The binder covers a mixed surface of its target: a charged helical stretch on one side, a greasy floor of strand and helix side chains in the middle, and glycine-rich and charged loops at the edges. The target is a nucleotidyltransferase domain-containing protein from the TACK group of archaea, and the binder is an antibody Fv, a heavy-chain and a light-chain variable domain. The structures here are modelled, and whether each change helps or hurts binding is likewise a computed forecast that no experiment has checked.

Target sequence: MRRRSSNSVKIFYPRYDRDYIIETLKRKFKELGKKYNIKLAILFGSYATGKFTASSDIDILVVHDSKKRNLYRRLRIELNLMGIELHIYKINEYRRLKGRINKMIKGGVLLYSSDRL

Starting antibody, heavy chain then light chain: VH: EVQLQESGPSLVKPSQTLSLTCSVTGDSITGKLWSWIRKFPGNKLEYMGYIDSLDASDYHPSLKSRISITRDTSKNQHYLQLSSVTTEDTATYYCANLEKGYWGEGTLVTVSA VL: DIVLTQSPATLSVTPGDSVSLSCRASQSINKYLHWYQQKSHESPRLLIKYGTTLASGIPSRFSGSGSGTDFTLSINSVETEDFGMYFCQQLLRLIGTFGGGTKLEIK

Structure prediction before any mutation:
Amino acid sequence: MRRRSSNSVKIFYPRYDRDYIIETLKRKFKELGKKYNIKLAILFGSYATGKFTASSDIDILVVHDSKKRNLYRRLRIELNLMGIELHIYKINEYRRLKGRINKMIKGGVLLYSSDRL
Amino acid sequence: EVQLQESGPSLVKPSQTLSLTCSVTGDSITGKLWSWIRKFPGNKLEYMGYIDSLDASDYHPSLKSRISITRDTSKNQHYLQLSSVTTEDTATYYCANLEKGYWGEGTLVTVSA
Amino acid sequence: DIVLTQSPATLSVTPGDSVSLSCRASQSINKYLHWYQQKSHESPRLLIKYGTTLASGIPSRFSGSGSGTDFTLSINSVETEDFGMYFCQQLLRLIGTFGGGTKLEIK
Repeated sequence: MRRRSSNSVKIFYPRYDRDYIIETLKRKFKELGKKYNIKLAILFGSYATGKFTASSDIDILVVHDSKKRNLYRRLRIELNLMGIELHIYKINEYRRLKGRINKMIKGGVLLYSSDRL
Repeated sequence: EVQLQESGPSLVKPSQTLSLTCSVTGDSITGKLWSWIRKFPGNKLEYMGYIDSLDASDYHPSLKSRISITRDTSKNQHYLQLSSVTTEDTATYYCANLEKGYWGEGTLVTVSA
Repeated sequence: DIVLTQSPATLSVTPGDSVSLSCRASQSINKYLHWYQQKSHESPRLLIKYGTTLASGIPSRFSGSGSGTDFTLSINSVETEDFGMYFCQQLLRLIGTFGGGTKLEIK
């Protein structure tokens, strides 16, 4: 073959295996939970239900009592996964909005829950 | 050693509310997910629901309108309420932390006129 | 919803036989499946964690295999104390559903 057309492939993670994403997130949140005082992390949406496509977001609920600024940007850097959509709430915000949040996270996968208190 | 113990009435009349307490010793209930499970006559298990570390609860869809799971961290207890019971709610009720594999001894509740 | 289908519903065996119990999930649950034993008038006892990991204090004649949708609990040389109910449970979702159970009974 003298020349072949280049496939214009955007470098995006190969079609994410759902099991891989769940294992990766559970592992990362085990460390991040202590570092950022995370109380709850839940994978929800299409990745949690298994009805995702290559273009679907990875929707993650995070409930925390962190004192660190810019937690959204910090977690995006730490997670280092494309297509992450973070839904970050402080404990008081979660309690105020939990009816709406519970509907949003229906069928969700538990990634992390704090053992302390 | 962690121990879970269910307590409450063994007999409840139809249309009443079943109220059960799970007392936990040997570990704190804070920071964990706590569940209620029941076993029907005929040896079928049903996961009823849970309460999480933030006092948010979620339930099996078949129970959604008549179940409540709550907790009191100062007493190290969590609770099940099931309203509008019928004879089909006759079962042995267990509290559990399923991630650690802790189960209570179970309590038989009979719903009968 | 994730449905767990256990088969057979009843398995009649003689002590010393080796058996396999099946649990099939309606969609992939990765390795997030537990196996429980429940004898009459007892609470469930955790046998296998996460598809394959033997729980503390459980005899080595018990083993688990599989991932994704098809899981197997194996008992090598059934003993008389092994008779009872066996349940699988998925722990992938927040509502951790159970299979319908397999009754292991003496022939």

Residues are numbered sequentially along each chain, not by an antibody scheme. In the starting model, heavy-chain Leu54 in CDR-H2 sits on the target's Lys39, Leu40, Val63, Ile91 and Tyr94, with heavy-chain Ala56 beside it on Tyr94. Light-chain Ser28, Asn30 and Tyr32 in CDR-L1 face the helix carrying Arg18, Asp19, Glu23 and Lys26. In CDR-L3, light-chain Leu92 and Leu94 cover aliphatic residues, while Arg93 reaches the backbone of Ala48. This design is the first incumbent.

The first mutant carries light-chain Leu94Val. The old leucine packs against the target's Ile42, Ile105, Gly108 and Leu110, and its backbone pairs with that of Gly108. Under the Leu94Val variant, interaction with the target is predicted to be disfavoured, and the incumbent stays. The valine has no reliably modelled placement, so its contacts cannot be read. Being smaller, it probably fills the greasy pocket less well.

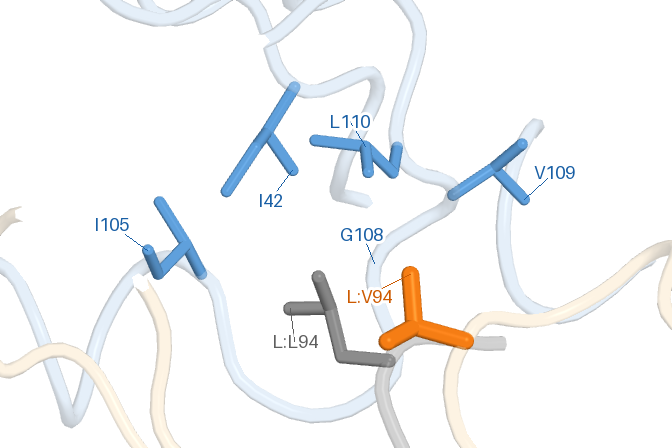
Close-up of light-chain Leu94Val, with the old side chain in gray, the new one in orange and the target's Ile42, Ile105, Gly108, Val109 and Leu110 in blue. Here and below, any dashes link polar atoms that lie close in one sampled model; the text follows the consensus of the predictions, so the two can differ.

The next mutant combines heavy-chain Thr30Asn/Leu33Gly with light-chain Ser28Asp. Neither heavy-chain residue holds a steady target contact; Ser28 hydrogen-bonds to Asp19 and, through its backbone, to Arg18. Carrying these substitutions, the binder is expected to attach to the target far less firmly, and none is kept. The model gives no dependable contacts for the new residues. One plausible contributor is the aspartate's negative charge close to the target's Asp19, but the three changes cannot be separated.

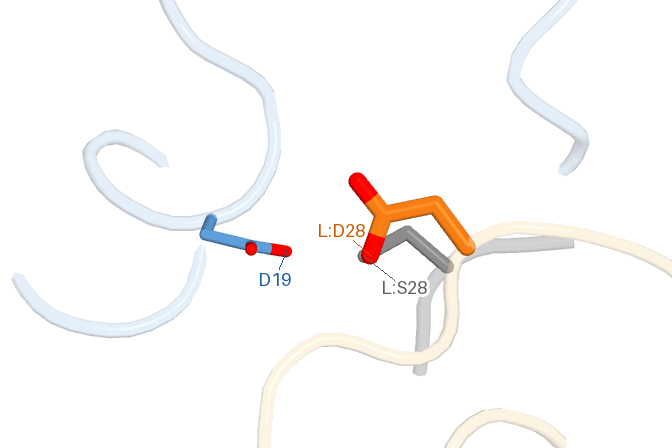
Close-up of light-chain Ser28Asp near the target's Asp19, with the variant laid onto the earlier design's pose.

Another triple mutant joins heavy-chain Gly31Asn/Ser53Thr to light-chain Leu94Val. Gly31 only grazes the target's Ser114 and Asp115, Ser53 has no lasting contact, and Leu94 occupies the pocket described above. In the presence of the three substitutions, predicted binding to the target appears strongly diminished, and the incumbent is unchanged. Again the interface cannot be placed with assurance. Lost pocket filling by valine may contribute, while the share of the two heavy-chain changes stays unknown.

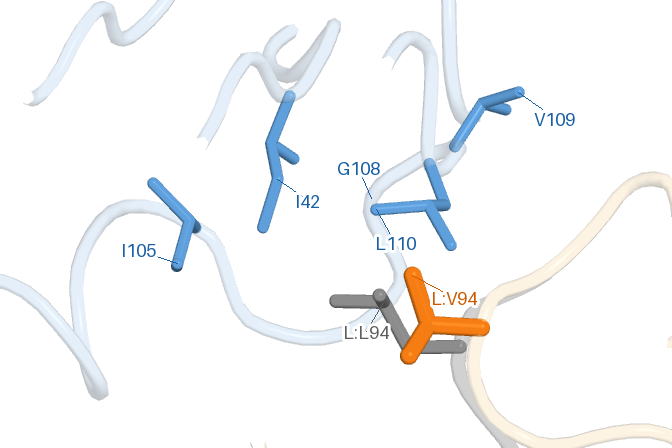
Close-up of light-chain Leu94Val with the target's Ile42, Ile105, Gly108, Val109 and Leu110.

Light-chain Leu94Tyr now tests the same pocket alone, replacing leucine's aliphatic contacts with Ile42, Ile105, Gly108 and Leu110 by a larger aromatic ring bearing a hydroxyl. Computationally, the binder carrying Leu94Tyr binds very unfavorably compared with the incumbent, which therefore remains. No trustworthy contacts emerge for the tyrosine. Its bulk and polar group are probably a poor match for a site that leucine fills.

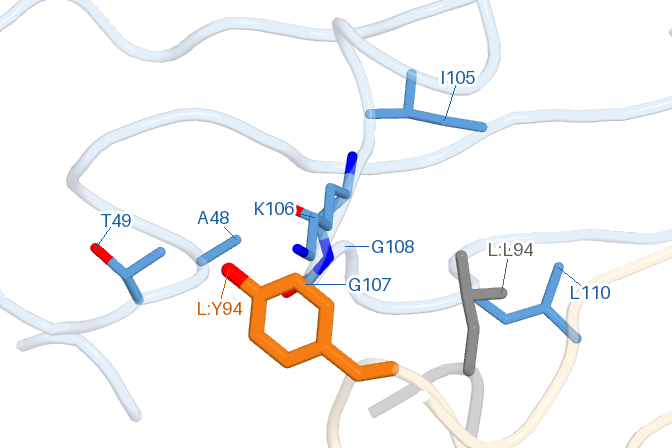
Close-up of light-chain Leu94Tyr with the target's Ala48, Thr49, Ile105, Lys106, Gly107, Gly108 and Leu110, the variant laid onto the earlier design's pose.

Two heavy-chain substitutions come next, Lys32Thr in CDR-H1 and Glu99Lys in CDR-H3. Lys32 makes only a marginal approach to the target's Asp115, and Glu99 has no stable contact. Under the Lys32Thr/Glu99Lys variant, interaction with the target is predicted to be strongly disfavoured, so both original residues stay. The new contacts are unresolved. A likely factor is charge: lysine at 99 places a positive group near the target's positive Arg116, although Lys32Thr may matter too.

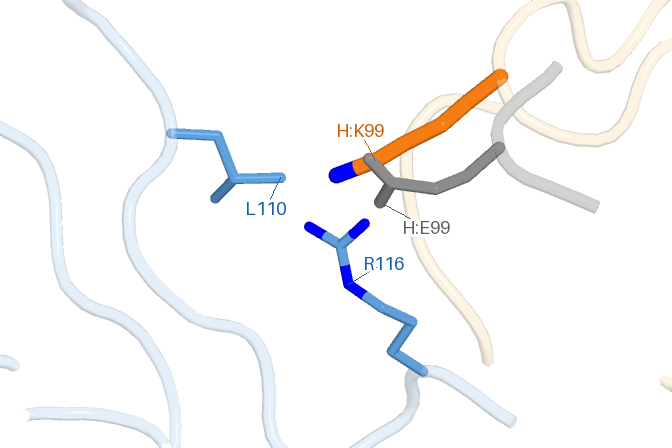
Close-up of heavy-chain Glu99Lys with the target's Leu110 and Arg116.

The following mutant changes only the light chain: Asn30Gln/Leu92Val/Leu94Trp. Asn30 packs against the target's Asp19 and hydrogen-bonds to Glu23; Leu92 rests on Ile22 and Val109; Leu94 fills its pocket as before. Carrying all three, the binder is predicted to attach much less firmly, and the incumbent holds. None of the replacements has a pose worth interpreting. Tryptophan may simply be too large for the leucine site, but this mutant does not isolate it.

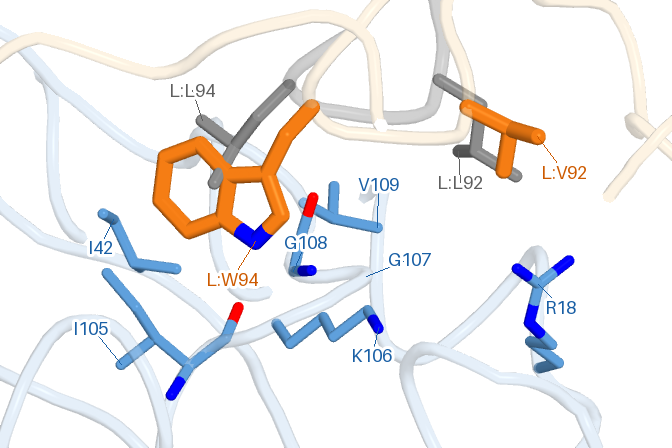
Close-up of light-chain Leu94Trp and Leu92Val with the target's Arg18, Ile42, Ile105, Lys106, Gly107, Gly108 and Val109, the variants laid onto the earlier design's pose.

Heavy-chain Asp52Asn is paired with light-chain Ser28Gln. Asp52 lightly touches the target's Leu40 and Tyr94, and Ser28 bonds to Arg18 and Asp19. In the presence of Asp52Asn/Ser28Gln, predicted binding appears greatly diminished, and neither substitution is carried forward. The model does not settle the new side chains. Glutamine is larger than serine and could disturb the close fit beside Asp19, but the pair leaves the cause open.

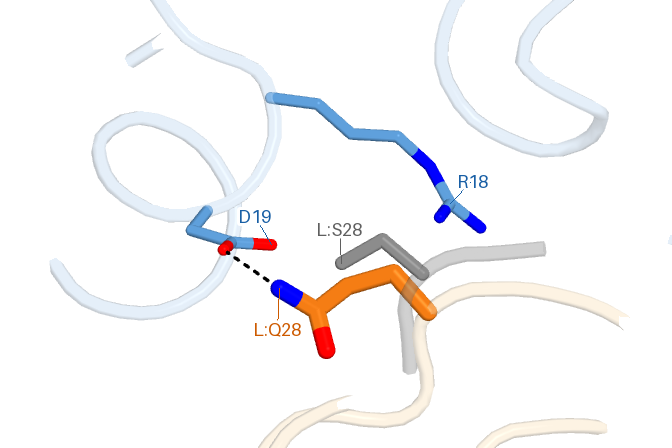
Close-up of light-chain Ser28Gln with the target's Arg18 and Asp19.

A second pairing sets heavy-chain Asp55Glu beside light-chain Ser28Asn. Asp55 comes only loosely near the target's Lys98, while Ser28 keeps its bonds to Arg18 and Asp19. Computationally, the binder carrying Asp55Glu/Ser28Asn binds far less favorably than the incumbent, which stays in place. No clear contacts are available for either new residue. Both substitutions are chemically mild, and nothing in the modelled interface explains so large a drop.

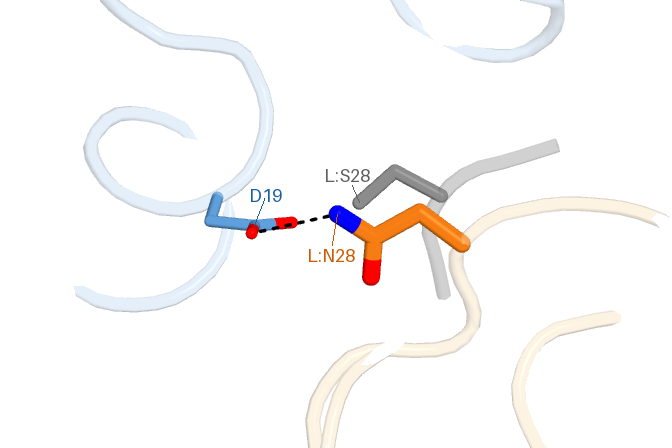
Close-up of light-chain Ser28Asn with the target's Asp19.

Heavy-chain Leu54His is a single substitution at the centre of CDR-H2, where leucine lies against the target's Lys39, Leu40, Val63, Ile91 and Tyr94. Under the Leu54His variant, interaction with the target is predicted to be strongly disfavoured, and Leu54 remains. The histidine's position is too uncertain to list contacts. Its polar ring is likely less at home than leucine on this largely greasy patch.

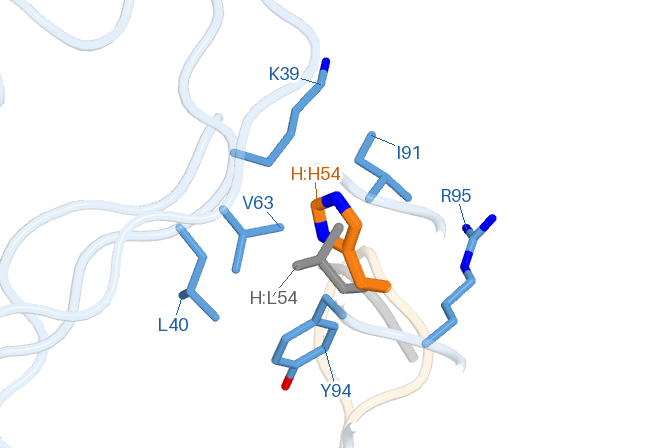
Close-up of heavy-chain Leu54His with the target's Lys39, Leu40, Val63, Ile91, Tyr94 and Arg95, the variant laid onto the earlier design's pose.

Light-chain Leu92Lys, also alone, replaces the leucine that covers the target's Ile22 and Val109. Carrying Leu92Lys, the binder is expected to attach far less firmly, so the incumbent keeps its leucine. The lysine's contacts remain undefined. A charged side chain probably pays a cost when set against two aliphatic residues.

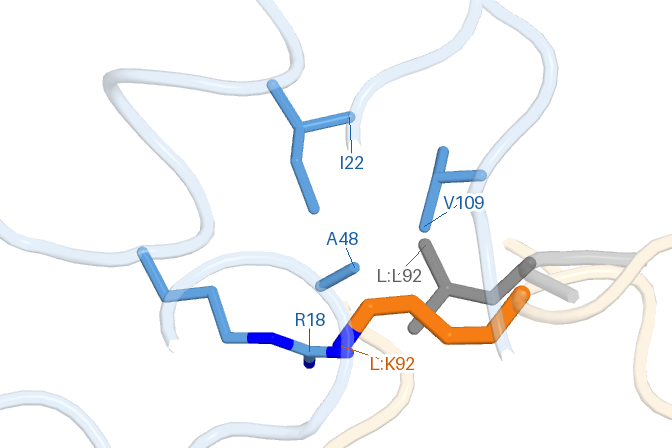
Close-up of light-chain Leu92Lys with the target's Arg18, Ile22, Ala48 and Val109, the variant laid onto the earlier design's pose.

Returning to CDR-H2, a mutant carries heavy-chain Ala56Leu/Asp58Asn. Ala56 packs only on the target's Tyr94, and Asp58 has no steady contact. In the presence of Ala56Leu/Asp58Asn, predicted binding appears strongly enhanced, and both substitutions enter the new incumbent. Leu56 now packs on Tyr94, Lys98, Ile101 and Asn102; Asn58 lightly meets Asn102 and Ile105; and light-chain Gln27 gains a hydrogen bond to Arg18. The larger greasy side chain at 56 plausibly helps by covering more of the helix, though its effect is not separated from that of Asn58.

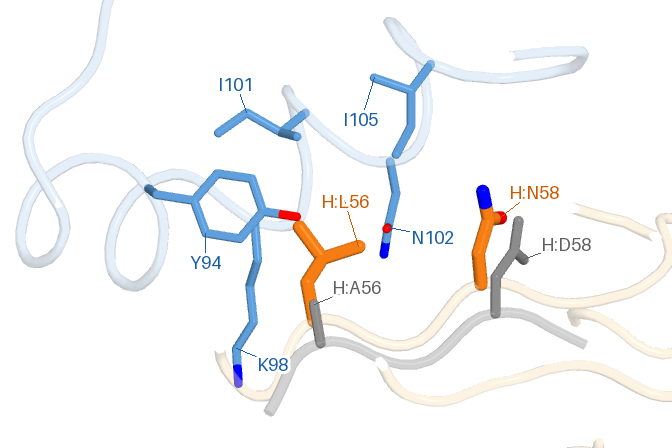
Close-up of heavy-chain Ala56Leu and Asp58Asn with the target's Tyr94, Lys98, Ile101, Asn102 and Ile105.

On this incumbent, heavy-chain Asp52Met replaces an aspartate that hydrogen-bonds to the target's Tyr94. Computationally, the binder carrying Asp52Met binds favorably compared with the incumbent and takes its place. Met52 packs on Leu40 and Leu110. Around it, Leu56 trades Tyr94 and Lys98 for Ile105, Asn58 hydrogen-bonds to the backbone of Asn102, and the backbone of Asp55 bonds to Lys98, while the backbone bond from Leu54 to Arg95 disappears. A greasy side chain probably suits the two leucines better than a charged one, enough to outweigh the lost bonds.

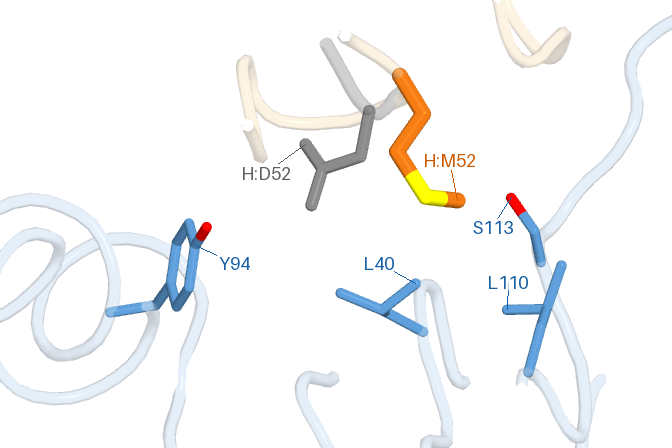
Close-up of heavy-chain Asp52Met with the target's Leu40, Tyr94, Leu110 and Ser113.

The next mutant carries heavy-chain Gly31Ser/Leu54Ile and light-chain Leu92Ile. In the incumbent, Gly31 skims Ser114 and Asp115, Leu54 packs on Leu40, Val63 and Tyr94, and Leu92 covers Ile22 and Val109. Under this triple variant, interaction with the target is predicted to be strongly disfavoured, and all three are dropped. Ser31 approaches Asp115, Arg116 and Leu117, but Ile54 loses Leu40 and Ile92 loses Ile22. Met52 also leaves Leu110, and heavy-chain Ser53 loses a hydrogen bond to Ser113. Isoleucine is as greasy as leucine but differently shaped, so poorer packing is a reasonable, unisolated explanation.

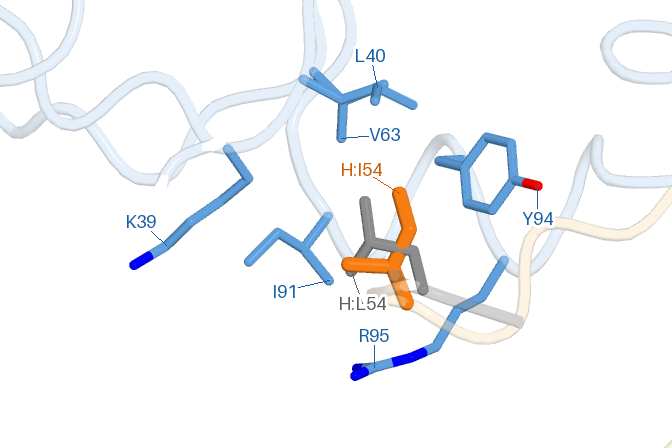
Close-up of heavy-chain Leu54Ile with the target's Lys39, Leu40, Val63, Ile91, Tyr94 and Arg95.

Three further substitutions arrive together: heavy-chain Lys32Gly/Ser53Tyr and light-chain Arg93Gln. Lys32 has no steady contact, Ser53 hydrogen-bonds to the target's Ser113, and Arg93 bonds to the backbone of Ala48 and Thr49 while lying near the like-charged Arg18. Carrying the three, the binder is predicted to attach more firmly, and all become part of the incumbent. Gly32 forms a backbone hydrogen bond to Asp115; Tyr53 packs on Lys39 and Asp115 and bonds to Ser114; Gln93 bonds to the backbone of Ala48 and Gly107. Some contacts go, including that of light-chain Tyr32 with Lys26. Removing the positive charge near Arg18 may help, but no single change can claim the gain.

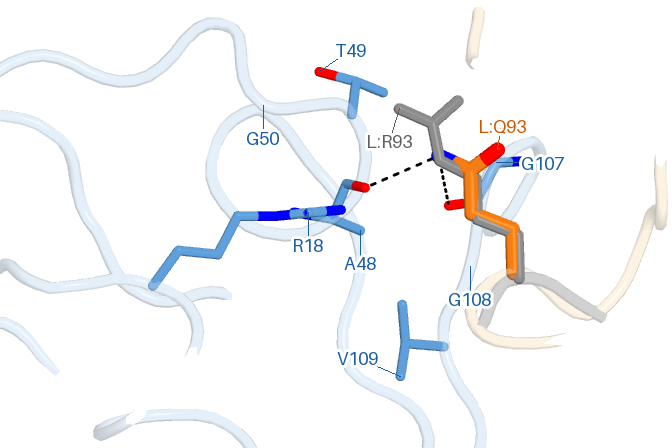
Close-up of light-chain Arg93Gln with the target's Arg18, Ala48, Thr49, Gly50, Gly107, Gly108 and Val109.

Heavy-chain Tyr53Ile now joins light-chain Ser28Asn. Tyr53 has the contacts just described, and Ser28 bonds to Arg18 and Asp19. In the presence of Tyr53Ile/Ser28Asn, predicted binding appears about unaffected, and the incumbent is retained. Ile53 packs on Leu40 and Asp115 but loses the bond to Ser114; Asn28 keeps only the backbone bond to Arg18, while Asn30 switches its hydrogen bond from Glu23 to Asp19. Greasy contact at 53 may offset the lost polar one, though opposing effects of the two substitutions could also cancel.

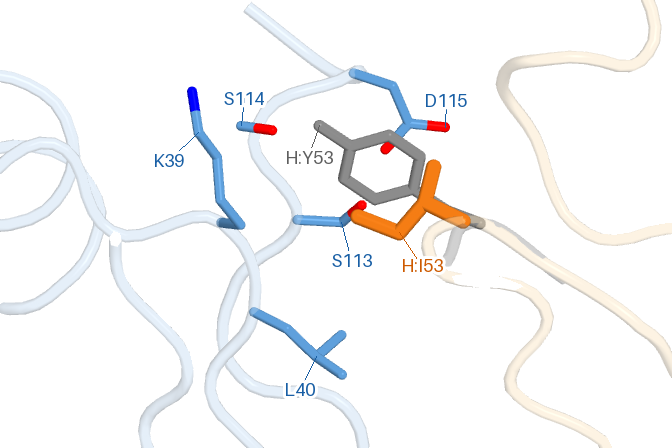
Close-up of heavy-chain Tyr53Ile with the target's Lys39, Leu40, Ser113, Ser114 and Asp115.

The best design overall is therefore the incumbent carrying heavy-chain Lys32Gly/Asp52Met/Ser53Tyr/Ala56Leu/Asp58Asn and light-chain Arg93Gln. Its binding is predicted to be far better than that of the starting antibody.

Final antibody, heavy chain then light chain: VH: EVQLQESGPSLVKPSQTLSLTCSVTGDSITGGLWSWIRKFPGNKLEYMGYIMYLDLSNYHPSLKSRISITRDTSKNQHYLQLSSVTTEDTATYYCANLEKGYWGEGTLVTVSA VL: DIVLTQSPATLSVTPGDSVSLSCRASQSINKYLHWYQQKSHESPRLLIKYGTTLASGIPSRFSGSGSGTDFTLSINSVETEDFGMYFCQQLLQLIGTFGGGTKLEIK

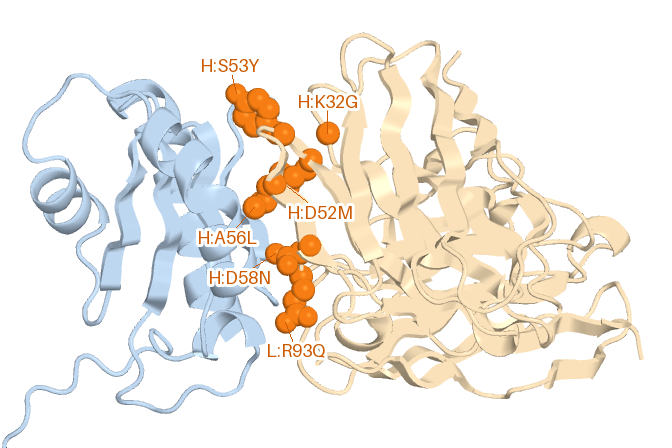
The whole final complex, with the target in pale blue, the binder in pale orange and the side chains that differ from the start as orange spheres.

For this target, the predictions favor a greasy CDR-H2 against the central patch: leucine at heavy-chain 54, methionine at 52 and, with less certainty because it arrives beside Asp58Asn, leucine at 56. Position 53 seems to accept tyrosine or isoleucine. In CDR-L3, leucine is favored at light-chain 92 and 94; lysine at 92, and valine or tyrosine at 94, are each predicted to weaken binding on their own. An uncharged, hydrogen-bonding glutamine at 93 looks suitable near Arg18, though it is never tested alone.

At the polar edge, small or amide side chains at light-chain 28 and 30 suit the Arg18, Asp19 and Glu23 region, with serine at 28 the safer choice and asparagine there still ambiguous. Heavy-chain Glu99, which forms a salt bridge with Arg116 in the final model, is worth keeping. The predictions advise against putting charge or excess bulk into the greasy pockets, and against adding positive charge beside Arg18 or Arg116.